# Fitting a minibinder to the strand edge and helix of a purine NTP pyrophosphatase

An isoleucine on an edge strand is the landmark of this site, offering a binder both backbone hydrogen bonds and a hydrophobic side chain beside a helix. The target is a non-canonical purine NTP pyrophosphatase from the bacterial candidate phyla, and the binder has 63 residues. All structures and binding outcomes here are computed, not measured.

Target sequence: MKLHIATQNLGKLSEIKNFLSNIGVVFVELDYVDLKEETGDTFQENSLQKAMNAFLQTGLPTLAEDSGIEVDALRGELGVKTRRWGAGKNATDEEWLAYFLSIMHDKQNRNARFFTSACLILSLDEIYICGGSCDGIILQESSVPLVKGIPLSSYFVPNGLGKTFSELSEGEKNKISHRGNAMSKIANIIKGM

Starting binder: MSEEEEELEKELKDLEKELKKRGMKYRIIDGDDPEEQVKILKQMLEFEEYAAEEEEEEEEEER

Co-folded model of the target and the binder:
Amino acid sequence: MKLHIATQNLGKLSEIKNFLSNIGVVFVELDYVDLKEETGDTFQENSLQKAMNAFLQTGLPTLAEDSGIEVDALRGELGVKTRRWGAGKNATDEEWLAYFLSIMHDKQNRNARFFTSACLILSLDEIYICGGSCDGIILQESSVPLVKGIPLSSYFVPNGLGKTFSELSEGEKNKISHRGNAMSKIANIIKGM
Amino acid sequence: MSEEEEELEKELKDLEKELKKRGMKYRIIDGDDPEEQVKILKQMLEFEEYAAEEEEEEEEEER
């Protein structure tokens, strides 16, 4: 099956491709698909918008996702707004992270959770929306390098693990991450075809 | 069930009927929030209407 992955985030693209690389999918690379601005209030709305906008332009089976973090100490501030929160939608990963850490410096509650929604469109009349989540904590300090496109990966420790997302192997991350959980369901749909 | 929940369930059922009437098949595997489902189904209807308009425009251009 040919599949277009409708994202401009290279970190997310790499994770999705690694997860789906061994299930008979041929990834299609396209240079000029306009994903348009996200206007949804939920991850599911945004993943559908991106997937459908790309599908309508290309006619190809399309996978898109939208993800974000909820931080208990910042309740209601992030979520779908995670990337444009704080330092602005044009902030670099470094600027975003620096602002986030400055706000979190004095917060006692370090509990957080990542969410993703993945939307698979095979045709206008065959659409799947799958979700995933991962609970964890935000470290006060980290010596792990920033990962481009996913700046919190070096500060987020999934519950029950002693490592950040950045320190996990691909196999470990695929088993427990929000994106891995959603992609597992997408992979099962593709395999059951 | 509250009056608000009953209205939301009715709206969801009406949207599901409309999508089915238009021949759209979908599955929301981890969605159990009716408010979110209503938003998603409305968005699917909007995209279906957009796709129908594009098809009509292409046919007119080919004439």

Initially, the binder's strand pairs with target Asp125, Ile127 and Ile129, while its second helix lies against the target helix carrying Glu45, Leu48 and Met52. Each trial modifies the parent sequence, meaning the best binder so far.

## The paired strand and neighboring helix

Trial 1 combines Tyr26→Asn, Arg27→Lys, Glu36→Asp and Phe47→Lys. On the target, Tyr26 grazes Ile127, Arg27 pairs with Ile127 and Ile129, Glu36 touches Thr42 and Gln44, and Phe47 covers Gln49, Met52 and Leu56. The modelled interface deteriorates sharply, leaving no reliable pose. Losing aromatic cover over a hydrophobic patch may contribute.

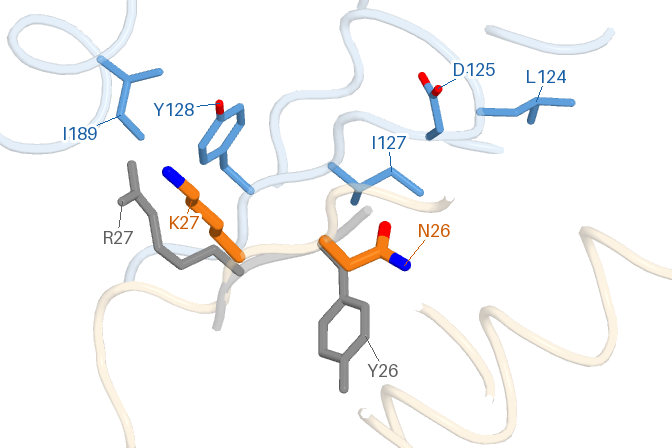
Arg27→Lys and Tyr26→Asn near target Ile127 and Tyr128, with old side chains gray, new ones orange and target residues blue. These views use one predicted model apiece and draw its polar contacts as dashes; the text goes by what most predictions agree on, which may be fewer bonds.

Trial 2 makes Gly23→Tyr, Lys25→His, Arg27→Met and Gln43→Arg. Gly23 and Lys25 meet target Asp125, Arg27 rests on target Tyr128, and Gln43 hydrogen-bonds to target Glu45 and Gln49. Predicted affinity holds about level, so the parent stays. Arg43 forms a salt bridge with target Glu45, but His25 loses the backbone bond to target Asp125, perhaps offsetting it. Met27 preserves the strand pairing.

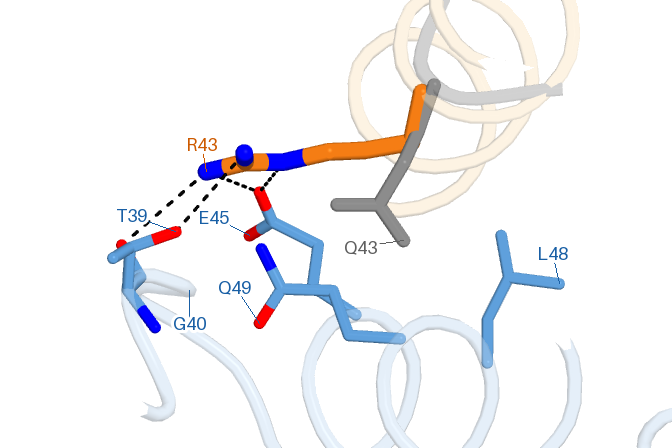
Gln43→Arg beside target Thr39, Glu45 and Gln49.

Trial 3 brings Arg27→Glu, Asp30→Gly and Phe47→Tyr. Arg27 and Phe47 sit as before, while Asp30 bonds to target Gly131 and Lys185. The modelled interface improves, and all three carry forward. Glu27 keeps the pairing, and Tyr47 settles on target Leu48 and Met52. The salt bridge from position 30 disappears, but binder Ile29 gains backbone bonding to target Gly131. Flexible glycine may allow this longer pairing.

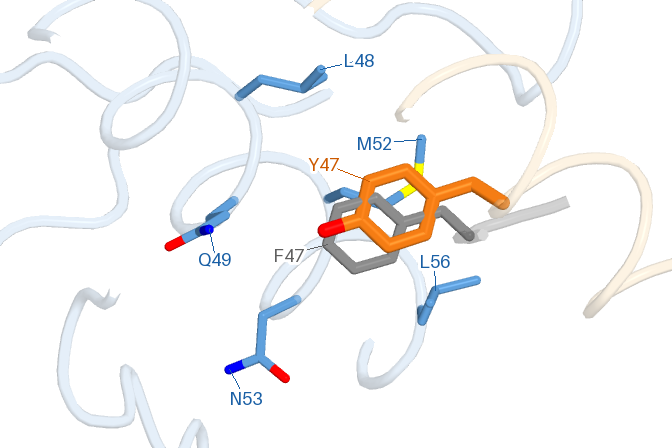
Phe47→Tyr near target Leu48, Met52 and Leu56.

Trial 4 tries Ile29→Tyr, Tyr47→His and Ala51→Glu. On the target, Ile29 touches Cys130 and Lys185, Tyr47 covers Leu48 and Met52, and Ala51 brushes Leu124. Predicted affinity decreases. Tyr29 keeps the old contacts, but His47 leaves target Leu48, and binder Lys25 loses a salt bridge to target Glu126. Reduced hydrophobic cover is a plausible cause.

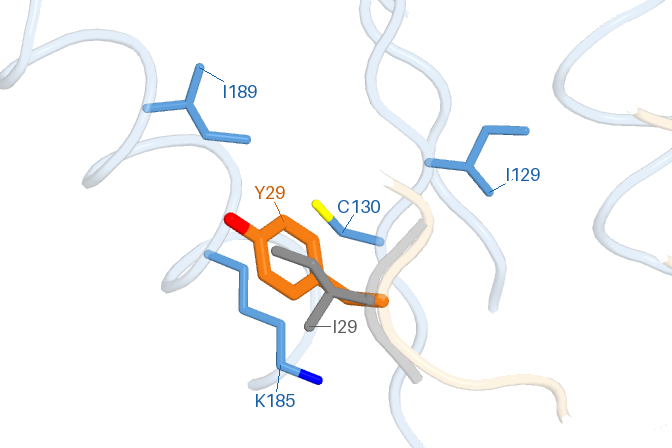
Ile29→Tyr beside target Cys130 and Lys185.

In trial 5 the substitutions are Lys25→Val, Glu27→Leu, Glu36→Asn and Tyr47→His. Lys25 and Glu27 pair with the target strand, Glu36 hydrogen-bonds to target Thr42, and Tyr47 covers target Leu48. Predicted affinity falls steeply, with no dependable pose to inspect. His47 recurs in a weaker design, though never alone.

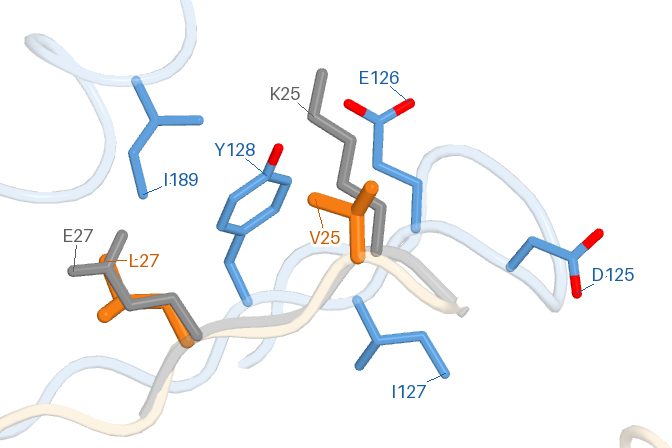
Lys25→Val and Glu27→Leu along target Asp125 to Tyr128.

## The acidic rim and hydrophobic seam

Trial 6 introduces Glu36→Arg, Lys39→Glu, Met44→Phe and Tyr50→Phe. Glu36 meets target Thr42, Lys39 forms a salt bridge with target Asp41, Met44 touches target Ile127, and Tyr50 has no lasting contact. The modelled interface deteriorates badly, and the binder cannot be placed with confidence. Glu39 would face target Asp41 and Glu45, so repulsion is a reasonable suspect.

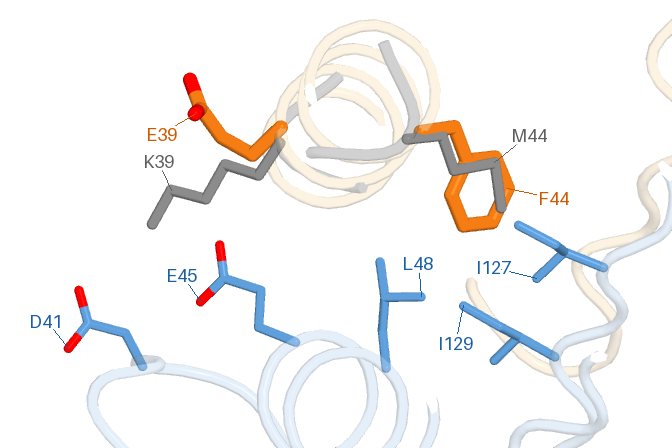
Met44→Phe and Lys39→Glu with target Asp41, Glu45, Leu48 and Ile127.

Trial 7 groups Lys25→Tyr, Lys39→Glu and Tyr47→Phe. The lysines form salt bridges with target Glu126 and Asp41 respectively, and Tyr47 lies on target Met52. Predicted affinity decreases greatly, again without a trustworthy pose. Phe47 was accommodated in the starting binder, which points tentatively toward the lost lysines.

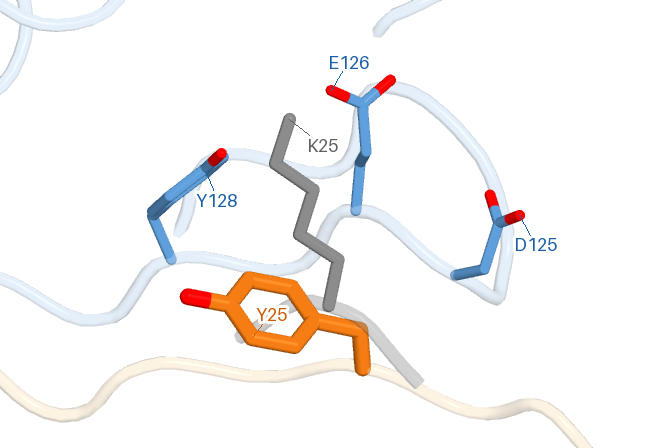
Lys25→Tyr near target Asp125, Glu126 and Tyr128.

Trial 8 takes Lys25→Tyr with Ile29→Asn, Gln43→Leu and Ala51→Ile. On the target, Lys25 meets Glu126, Ile29 pairs with Ile129 and Gly131, Gln43 touches Leu48, and Ala51 skims Leu124. Predicted affinity increases, making this the parent. Asn29 retains the pairing, while Tyr25 rests on target Tyr128, Leu43 on target Glu45 and Leu48, and Ile51 on target Leu56 and Leu124. Added nonpolar contact probably helps. Since Tyr25 is tolerated here, Glu39 looks the likelier problem in trial 7.

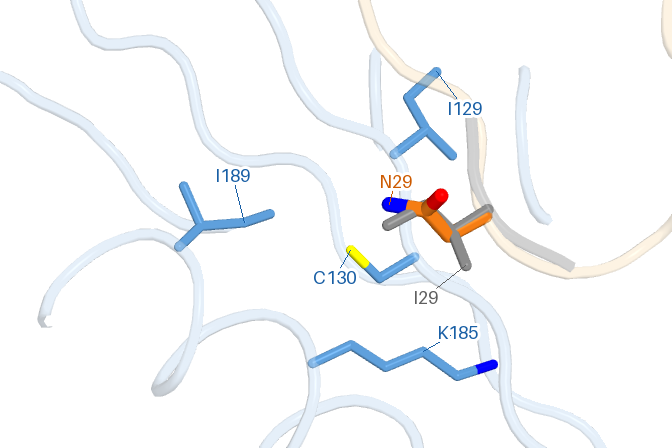
Ile29→Asn beside target Ile129, Cys130 and Lys185.

## The strand and its flanking loops

Trial 9 makes Tyr25→Arg, Glu27→Val and Glu36→Tyr. Tyr25 and Glu27 both lean on target Tyr128, and Glu36 touches target Thr42. A large deterioration of the modelled interface follows. No credible pose remains, so contacts cannot explain it.

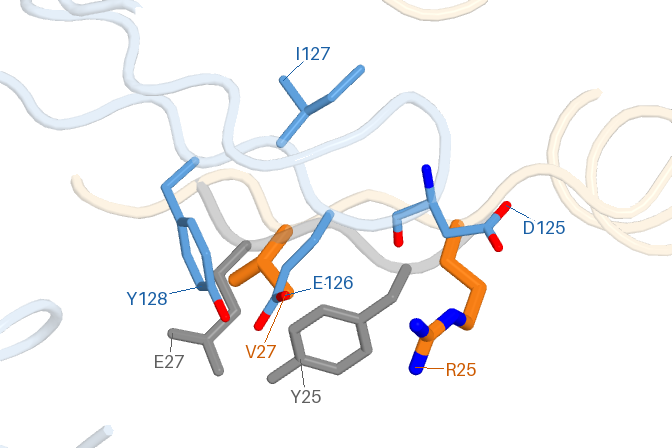
Tyr25→Arg and Glu27→Val near target Ile127 and Tyr128.

Trial 10 combines Met24→Val, Asp32→Phe and Ile40→Val. Met24 touches target Asp125 and Ile127, Asp32 has no consistent partner, and Ile40 sits among target Gln44, Glu45, Leu48 and Ile129. The modelled interface improves, and the set is kept. Val24 makes lighter contact, and Val40 holds all but Glu45. Phe32 now reaches target Gln44, Ser117, Ile129, Cys130 and Gly131. Its ring filling the space between helix and strand is the likeliest gain, though it is not tested alone.

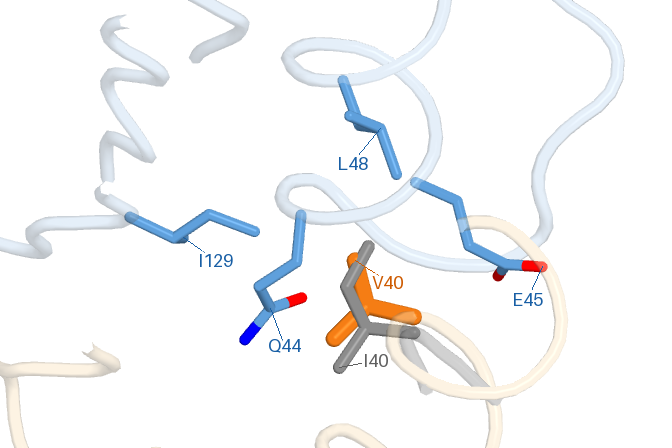
Ile40→Val among target Gln44, Glu45, Leu48 and Ile129.

Trial 11 tests Tyr25→Lys, Tyr26→His and Leu43→Glu. The tyrosines rest on target Tyr128 and Ile127 respectively, and Leu43 on target Glu45, Leu48 and Gln49. Predicted affinity drops substantially. Both tyrosine contacts fade, Glu43 approaches the like charge of target Glu45, and binder Lys39 loses its salt bridge. Repulsion and thinner packing probably outweigh a new hydrogen bond to target Gln49.

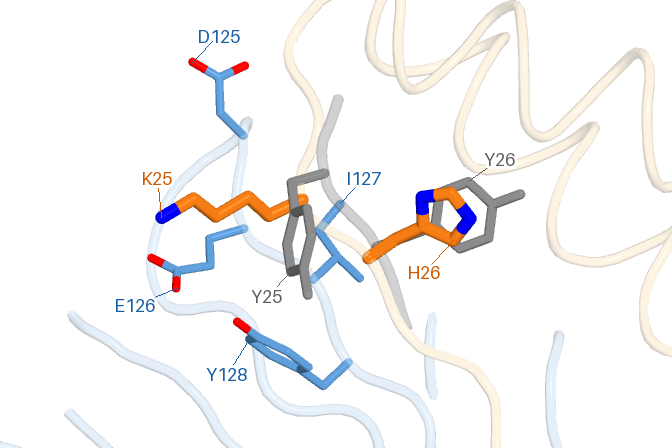
Tyr25→Lys and Tyr26→His along target Asp125 to Tyr128.

Trial 12 applies Glu27→Asp, Ile28→Val, Glu36→Asp and Leu43→Gln. On the target, Glu27 pairs with Ile127 and Ile129, Ile28 grazes Ile129, Glu36 bonds to Gln44, and Leu43 covers Leu48. The modelled interface deteriorates severely. The strand slips, bringing binder Tyr25 opposite target Ile129, while Val28 and Asp36 lose contact. Asp27 gains a salt bridge with target Lys185, apparently poor compensation for the original alignment.

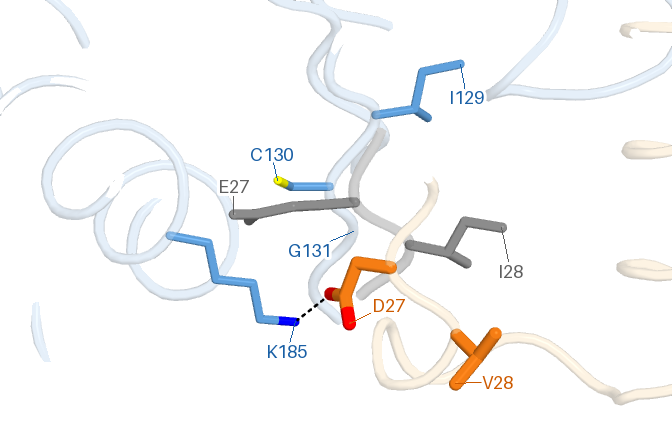
Glu27→Asp and Ile28→Val near target Ile129 and Lys185, with the old binder overlaid on the new pose.

## Side chains around target Ile129

Trial 13 makes Gly23→Met, Tyr25→Met, Ile28→Val and Val40→Ala. On the target, Gly23 brushes Asp125, Tyr25 touches Tyr128, Ile28 skims Ile129, and Val40 nestles against Gln44, Leu48 and Ile129. Predicted affinity decreases markedly. Ala40 scarcely reaches those partners, Met25 moves to target Glu126, and binder Tyr26 leaves target Ile127. The seam is probably underfilled.

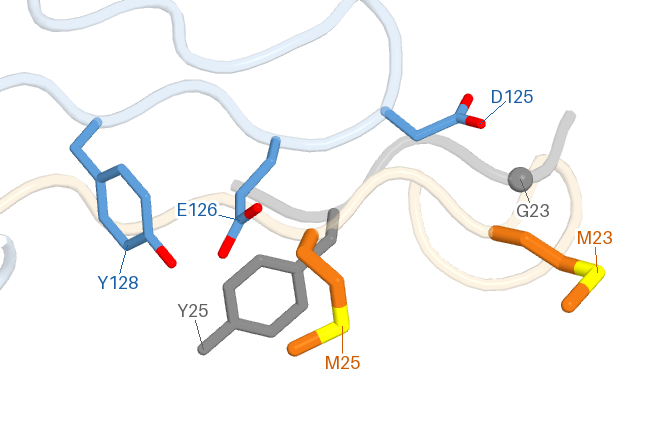
Tyr25→Met and Gly23→Met near target Asp125, Glu126 and Tyr128.

Trial 14 combines Glu27→Lys, Lys39→Glu, Val40→Leu and Glu48→Trp. Glu27 pairs with the target strand, Lys39 meets target Asp41, Val40 touches target Ile129, and Glu48 sits near the like-charged target Asp125. The modelled interface is far poorer. Lys27 and Leu40 keep the old contacts, and Trp48 reaches target Leu124. However, Glu39 trades a salt bridge for proximity to target Glu45, again suggesting repulsion.

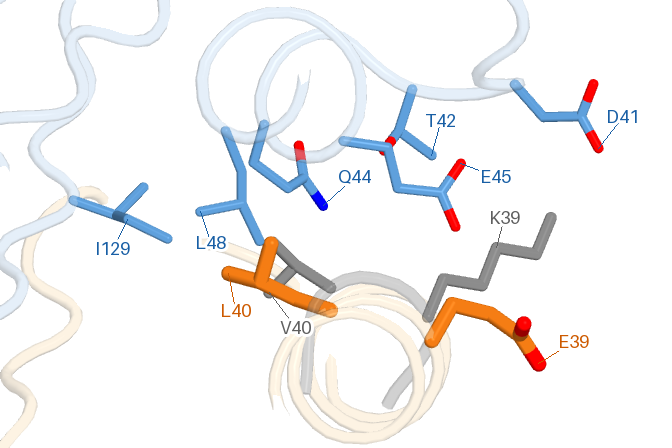
Val40→Leu and Lys39→Glu with target Asp41, Glu45, Leu48 and Ile129.

Trial 15 introduces Ser2→Thr, Glu9→Met, Ile28→Leu and Gly31→Asn. Of the old residues, only Ile28 touches the target, lightly at Ile129. Predicted affinity increases, and all four are retained. Leu28 sits firmly on target Ile129, and binder Met44 gains target Leu48. Leucine's shape may fit the seam better, although the other substitutions could act indirectly.

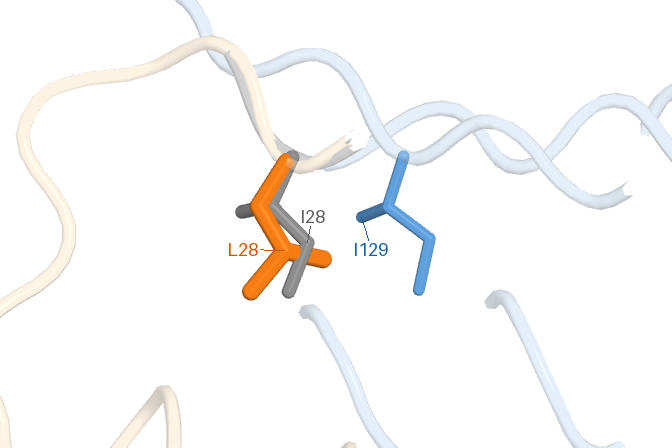
Ile28→Leu against target Ile129.

## What the predictions favor

The best design carries the substitutions of trials 3, 8, 10 and 15. Its modelled interface is confident and far better than the starting one.

Final binder: MTEEEEELMKELKDLEKELKKRGVYYELNGNFDPEEQVKVLKLMLEYEEYIAEEEEEEEEEER

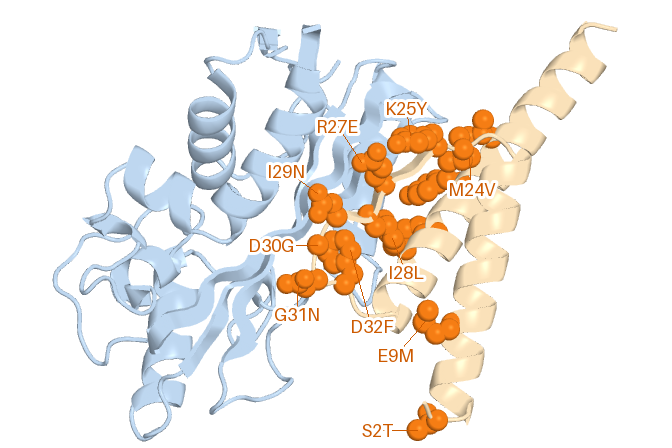
The whole final complex, with the target pale blue, the binder pale orange and side chains that differ from the start as orange spheres.

The predictions favor binder residues 25 to 29 pairing with the target backbone from Asp125 to Gly131, with tyrosines at 25 and 26 covering target Tyr128 and Ile127. The seam around target Leu48 and Ile129 suits hydrophobic side chains: binder Leu28, Phe32, Val40, Leu43 and Met44. Binder Tyr47 and Ile51 extend that cover to target Met52, Leu56 and Leu124.

At the rim, the models favor binder Lys39 facing target Asp41, and binder Glu36 beside target Thr42 and Gln44. Every trial replacing either fares much worse, though always with other substitutions present. With the same caveat, the predictions argue against acids at binder positions 39 and 43, histidine or lysine at 47, shrinking 28 to valine or 40 to alanine, and changes that shift the strand pairing.